User: The target is a bacterial protein containing a HicB-like antitoxin domain.

Target sequence: MSTFAIIVERAEDGGYGAWSPDLPGCVALGDTPEETLQEMRQAIQGHLDVMRERGEPLPSPRTVIATTVDAA

Starting minibinder: SEREEEFIRKFKERFIALAGKSSFEEQVRKGKRLLRLMLKRVLGMPDERAKRIMRKVEELLKENEEELRKMSPEEIAERFAEFYEEAKQ

This is the structural model for those sequences.
Amino acid sequence: MSTFAIIVERAEDGGYGAWSPDLPGCVALGDTPEETLQEMRQAIQGHLDVMRERGEPLPSPRTVIATTVDAA
Amino acid sequence: SEREEEFIRKFKERFIALAGKSSFEEQVRKGKRLLRLMLKRVLGMPDERAKRIMRKVEELLKENEEELRKMSPEEIAERFAEFYEEAKQ
Repeated sequence: MSTFAIIVERAEDGGYGAWSPDLPGCVALGDTPEETLQEMRQAIQGHLDVMRERGEPLPSPRTVIATTVDAA
Repeated sequence: SEREEEFIRKFKERFIALAGKSSFEEQVRKGKRLLRLMLKRVLGMPDERAKRIMRKVEELLKENEEELRKMSPEEIAERFAEFYEEAKQ
């Protein structure tokens, strides 16, 4: 079992995009942060399913914590 | 290069998946958003360079709009890739 970090960011057109430092090339889009997160969960699963079908080694995610801090 | 070929392939695959039953306008908007995201997060491109590339891609999209409206999502994905190749020079 592996855990992949998801980052959701604002796009310039007012929508959102998601990516993972643990799975380069796997991305998703959405119109809200929640939708984008849901789309990214599905995209990650689909990406891993394809890797399994092709017999490719699954990545070992290295992200342990992602958080925010307030800056002055 | 092999990295650039992989980037192009992944972009086209993802664009086609996102296109679905979207209108032409939505496909273009999603394509631009997807390309911008991937330049930054897959290629690690500096923001100013990515902005410059996207401005050129947007110009090419406008110049070719009538042709693009007649295309399938697969064909539009190919055109996005061609515009990116031109813009990055």

All structures and binding effects here are computed predictions, not experimental findings.

The first candidate changes the binder's L to I at position 34 and L to M at position 37, both in helix 2. L34 grazes target V27 and L29, while L37 rests against target E9, G17 and V27. Is it predicted to bind worse than the start?

Model: Yes, worse, so the starting design stays. I34 meets target L29, and M37 lies across target G17, A18, W19 and V27. Binder L18 gains contact with target A28, but binder R33 loses its hydrogen bond to the target's G30 backbone, and binder K40 its salt bridge to target E9. Those losses may outweigh the new packing, though neither replacement can be blamed alone.

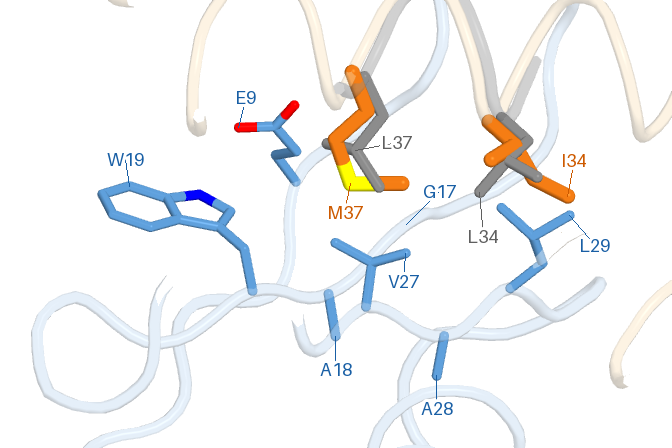
L to I at position 34 and L to M at position 37, old side chains gray and new ones orange, with target residues including W19, V27 and L29 in blue. Each close-up shows one of several predicted models, with close polar atoms joined by dashes; a bond that most other predictions lack is treated as absent in the text.

User: How would binding shift with K to N at position 30 and K to R at position 40? In helix 2, K30 leans on target L29 and K40 pairs with target E9.

Model: It is predicted to stay about the same, so the pair is not kept. N30 still contacts L29, R40 only brushes E9, and binder R33 loses its contact with target G15 and its bond to target G30. The replacements could be neutral or could offset each other.

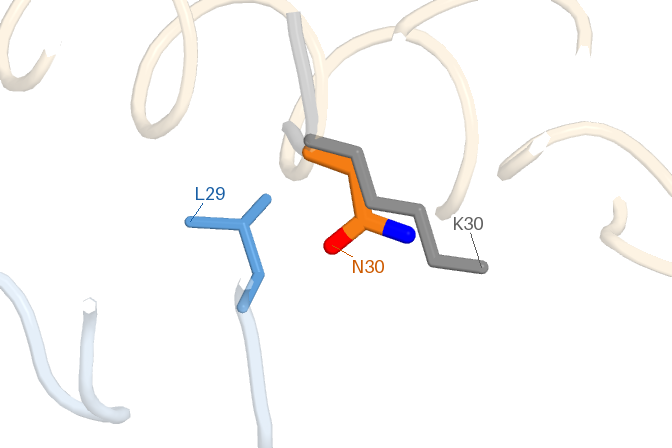
K to N at position 30, beside target L29.

User: Will L to V at position 34, where leucine skims target V27 and L29, let the binder engage more strongly?

Model: No, less strongly in the prediction, so L34 stays. V34 sits against both residues, but binder R33 again loses its bond to target G30. Valine, like isoleucine, branches close to the backbone, which may suit this helix less well than leucine.

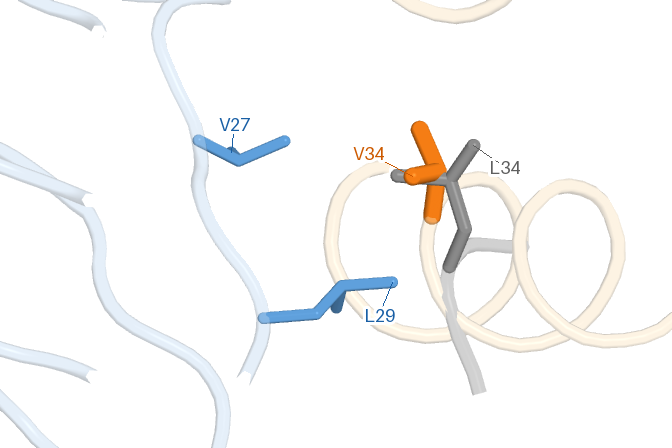
L to V at position 34, with target V27 and L29.

User: Take K to R at position 40 alone, replacing the lysine that pairs with target E9. Is this candidate worse than the best design so far?

Model: No, it is predicted to bind better, and R40 is carried forward. The salt bridge to E9 remains, perhaps with better geometry from arginine's broader charged group. This suggests that N30 cancelled the benefit earlier.

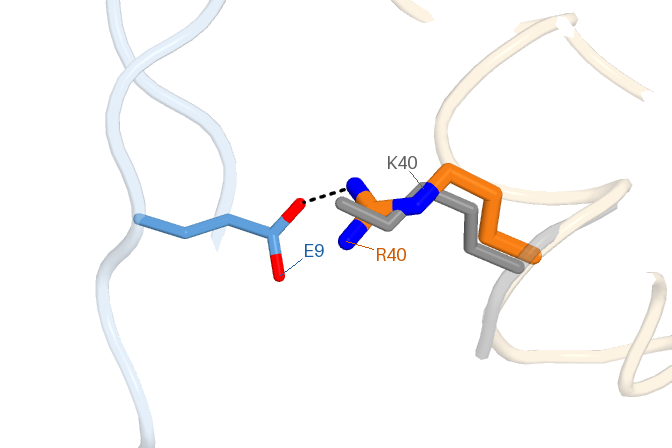
K to R at position 40, beside target E9.

User: How would binding respond to I to V at position 16, a helix 1 site with no lasting target contact?

Model: The prediction shows no real shift, and I16 stays. Valine makes no lasting contact either, so the trimmed carbon probably matters little to the interface.

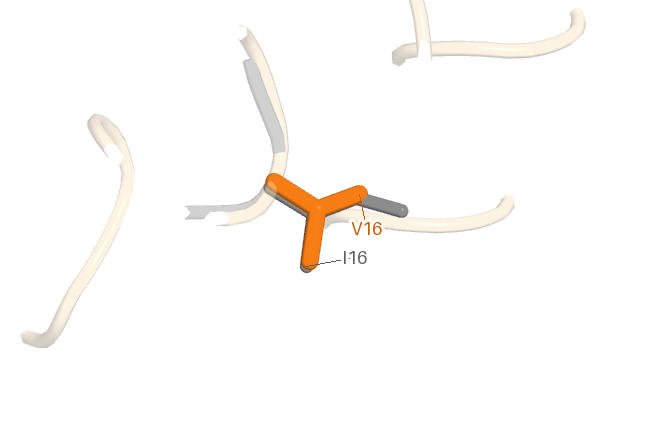
I to V at position 16, with no target residue close enough to draw.

User: In helix 2, R33 lies against target A11, G15 and L29, forms a salt bridge with D13, and bonds to the backbone of Y16 and G30. Binder R41 pairs with target E9 and rests on W19. Will R to A at position 33 plus R to N at position 41 strengthen engagement?

Model: No, predicted binding is far weaker, and both arginines stay. A33 retains only target L29. N41 still touches target W19 and hydrogen-bonds to E9, while binder R14 gains contact with target V27. Removing positive charges that face acidic residues is a likely cause, though each replacement's share is unclear.

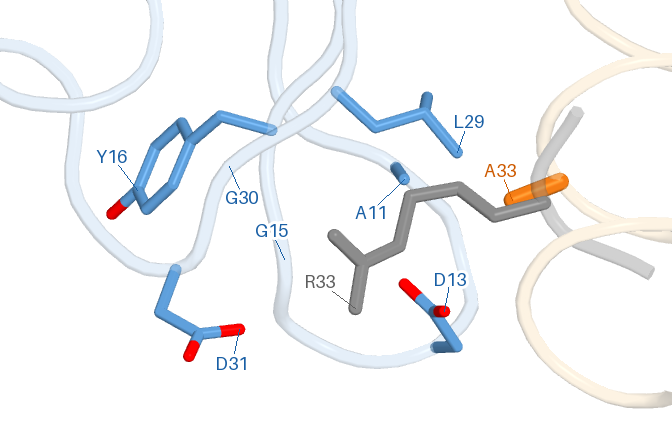
R to A at position 33, with target residues including D13, Y16, L29 and G30.

User: Binder L37 contacts target E9, G17 and V27. Is a candidate with L to F at position 37 worse than the best design so far?

Model: Yes, it is modelled as worse and is dropped. F37 keeps those contacts and adds target A18 and W19. However, binder R29 loses contact with target D13, and binder R33 loses target G15 and its bond to Y16. The bulky ring may nudge the helix away from these partners.

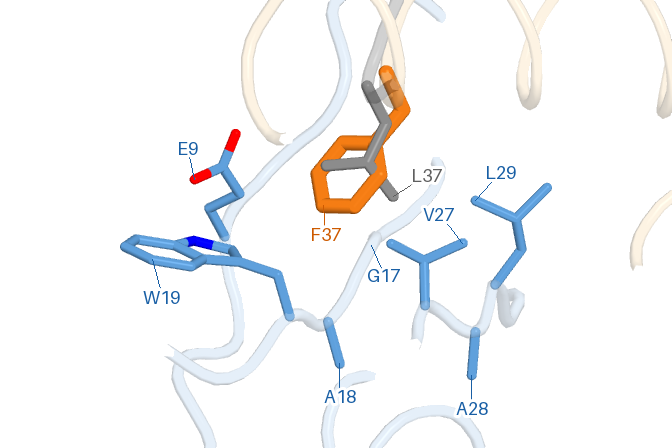
L to F at position 37, with target residues including G17, A18, W19 and V27.

User: How would binding shift if that leucine, against target E9, G17 and V27, changed from L to T at position 37?

Model: It is expected to weaken greatly, so L37 stays. No reliable bound arrangement emerges, leaving no contacts to describe. Threonine may be too short and polar to cover this patch, and it is less favorable in helices.

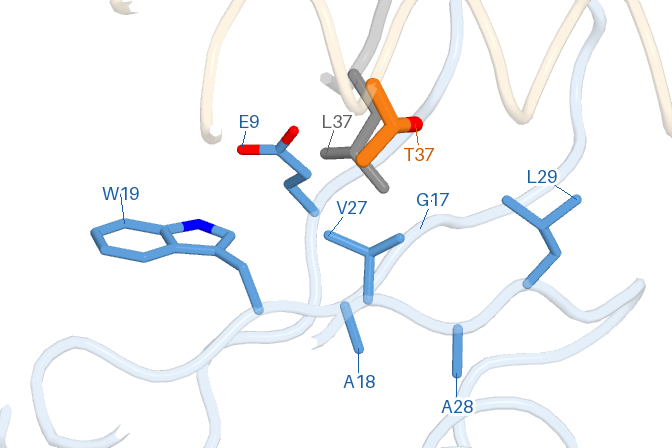
L to T at position 37, with target residues including E9, G17 and V27.

User: Will R to V at position 33 with R to W at position 40 give a stronger hold? Binder R33 has its network around target D13, Y16 and G30, and binder R40 pairs with target E9.

Model: No, the computed hold is far weaker, and neither is kept. V33 touches target D13 and L29 without the salt bridge or backbone bonds, and W40 hardly reaches E9. Uncharged side chains probably serve this acidic surface poorly, but the two effects cannot be separated.

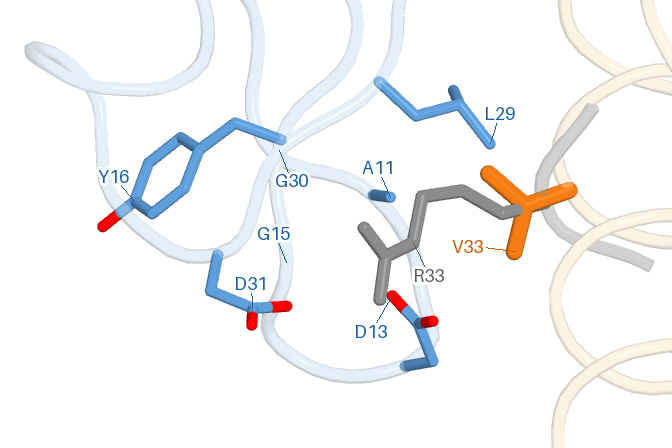
R to V at position 33, with target residues including D13, Y16, L29 and G30.

User: In helix 2, R36 forms a salt bridge with E12 in a target loop. Does R to K at position 36 make binding worse?

Model: No, the predictions are comparable, and R36 stays. K36 keeps the bridge, suggesting that either positive side chain serves here.

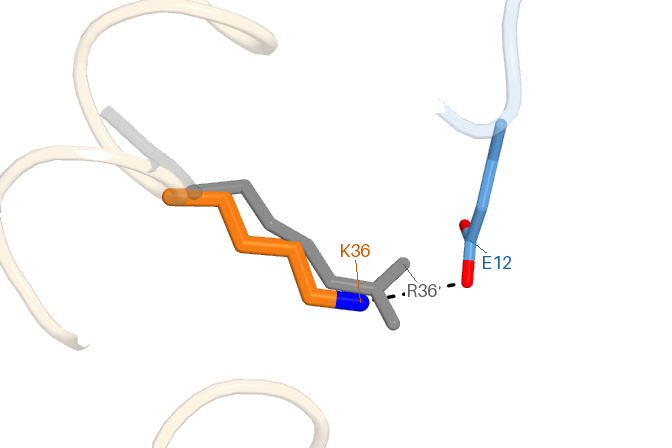
R to K at position 36, beside target E12.

User: What happens to binding with A to G at position 17 and D to E at position 47? These sit in helices 1 and 3, and neither consistently touches the target.

Model: It is predicted to strengthen, so both join R40 in the best design so far. Neither new residue has a steady target contact. Binder R14 gains packing against target V27, while binder R40 loses its bridge to target E9. These contacts do not explain the gain, and neither replacement can take sole credit.

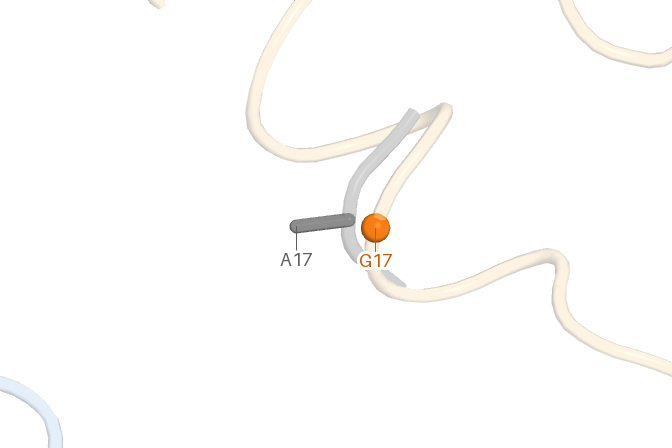
A to G at position 17, with no target residue near enough to show.

User: In helix 1, R14 now rests on V27 in a target loop. Will R to M at position 14 let the binder engage more strongly?

Model: Yes, more strongly by prediction, and M14 is carried forward. It also packs against V27, while binder K10 gains a hydrogen bond to the target's G25 backbone and binder R33 a salt bridge to target D31. Methionine plausibly covers the nonpolar valine without bringing a charge alongside it.

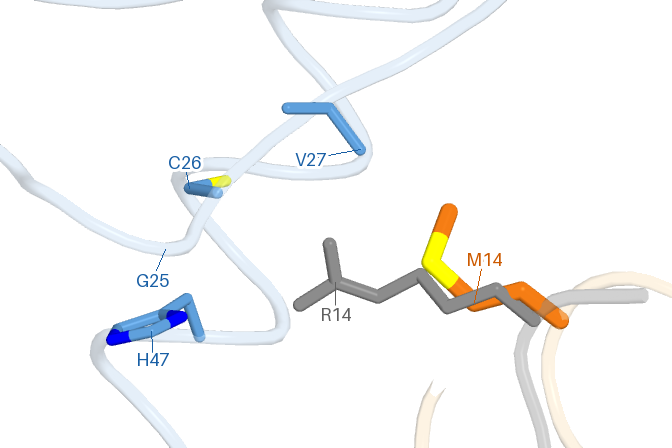
R to M at position 14, with target G25, C26, V27 and H47.

User: In helix 3, R55 has no persistent target contact. Is the candidate with R to K at position 55 worse than the best design so far?

Model: No, their predicted binding is similar, and R55 stays. Lysine keeps the charge and also stays off the target, which probably explains the tie.

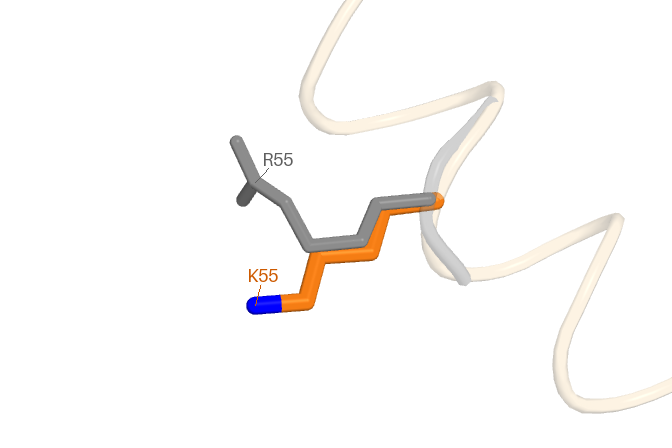
R to K at position 55, with no target residue within drawing range.

User: How would binding shift with R to L at position 41, where arginine pairs with target E9 and lies against W19?

Model: It is predicted to weaken sharply, so R41 stays. The binder cannot be placed on the target with confidence. Leucine cannot form the salt bridge, nor could the earlier asparagine, so a positive charge here seems important.

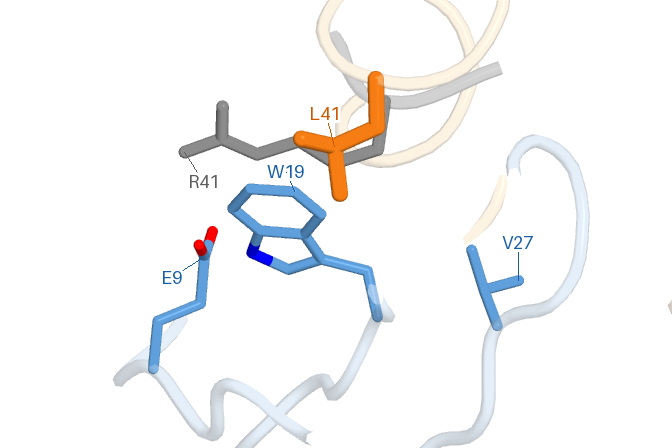
R to L at position 41, with target E9, W19 and V27.

User: Binder K30 now only grazes target L29. Will K to V at position 30 tighten binding?

Model: No, modelled binding is far weaker, and K30 stays. V30 also just grazes L29, but binder R29 loses target D13, and binder R33 its backbone bond to target Y16. The direct contact does not explain so large a drop. Since N30 also accompanied a loosened R33, lysine may support this stretch through its charge or its preference for helices.

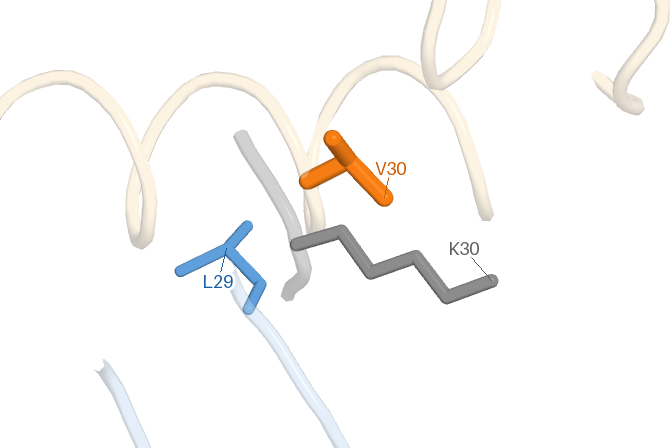
K to V at position 30, beside target L29.

User: In helix 1, L18 sits against L29 on a target strand. Is binding worse with L to W at position 18?

Model: Yes, it is predicted to be worse, so L18 stays. W18 still meets L29, and binder R33 gains packing against target D13. The contacts do not account for the decline, though tryptophan may be too bulky here.

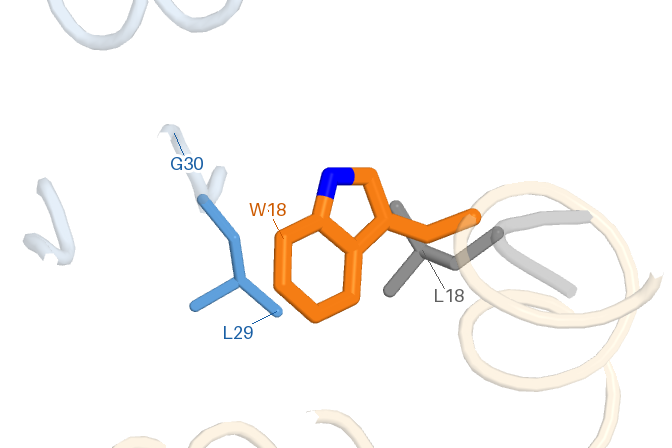
L to W at position 18, with target L29 and G30.

User: Which design comes out best, and what does this target want from a binder?

Model: The best design carries R to M at position 14, A to G at position 17, K to R at position 40 and D to E at position 47. It is predicted to bind far better than the start, with a confidently modelled interface.

Final sequence: SEREEEFIRKFKEMFIGLAGKSSFEEQVRKGKRLLRLMLRRVLGMPEERAKRIMRKVEELLKENEEELRKMSPEEIAERFAEFYEEAKQ

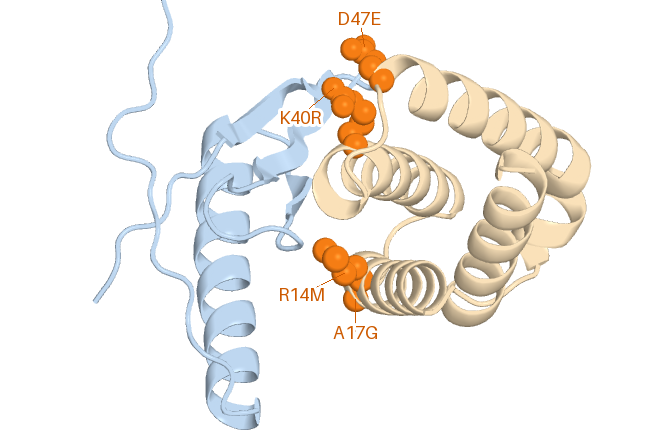
The whole final complex, target pale blue and binder pale orange, with side chains that differ from the start as orange spheres.

The predictions favor positive side chains along helix 2, facing the target's acidic residues. Binder R33 pairs with target D13 and D31 and bonds to the backbone of Y16 and G30, while binder R41 pairs with target E9 and rests on W19. Binder R29 also bridges to target D13, and either arginine or lysine at position 36 serves target E12. Lysine is favored at 30 and arginine at 40, although neither has a firm target contact in the final complex.

For the target's nonpolar patch, the predictions favor medium-sized hydrophobic side chains: binder M14 on target V27, binder L18 on target L29, and binder L37 over target G17 and V27, with leucine at 34 alongside. Binder K10 and V42 engage target G25, through a backbone hydrogen bond and packing respectively.

They disfavor removing the charge at 41 and probably at 33, placing large aromatics at 18 or 37, and using short branched side chains at 30, 34 or 37. Added packing does not improve predicted binding in the candidates where it comes at the cost of R33's bonds to the target backbone.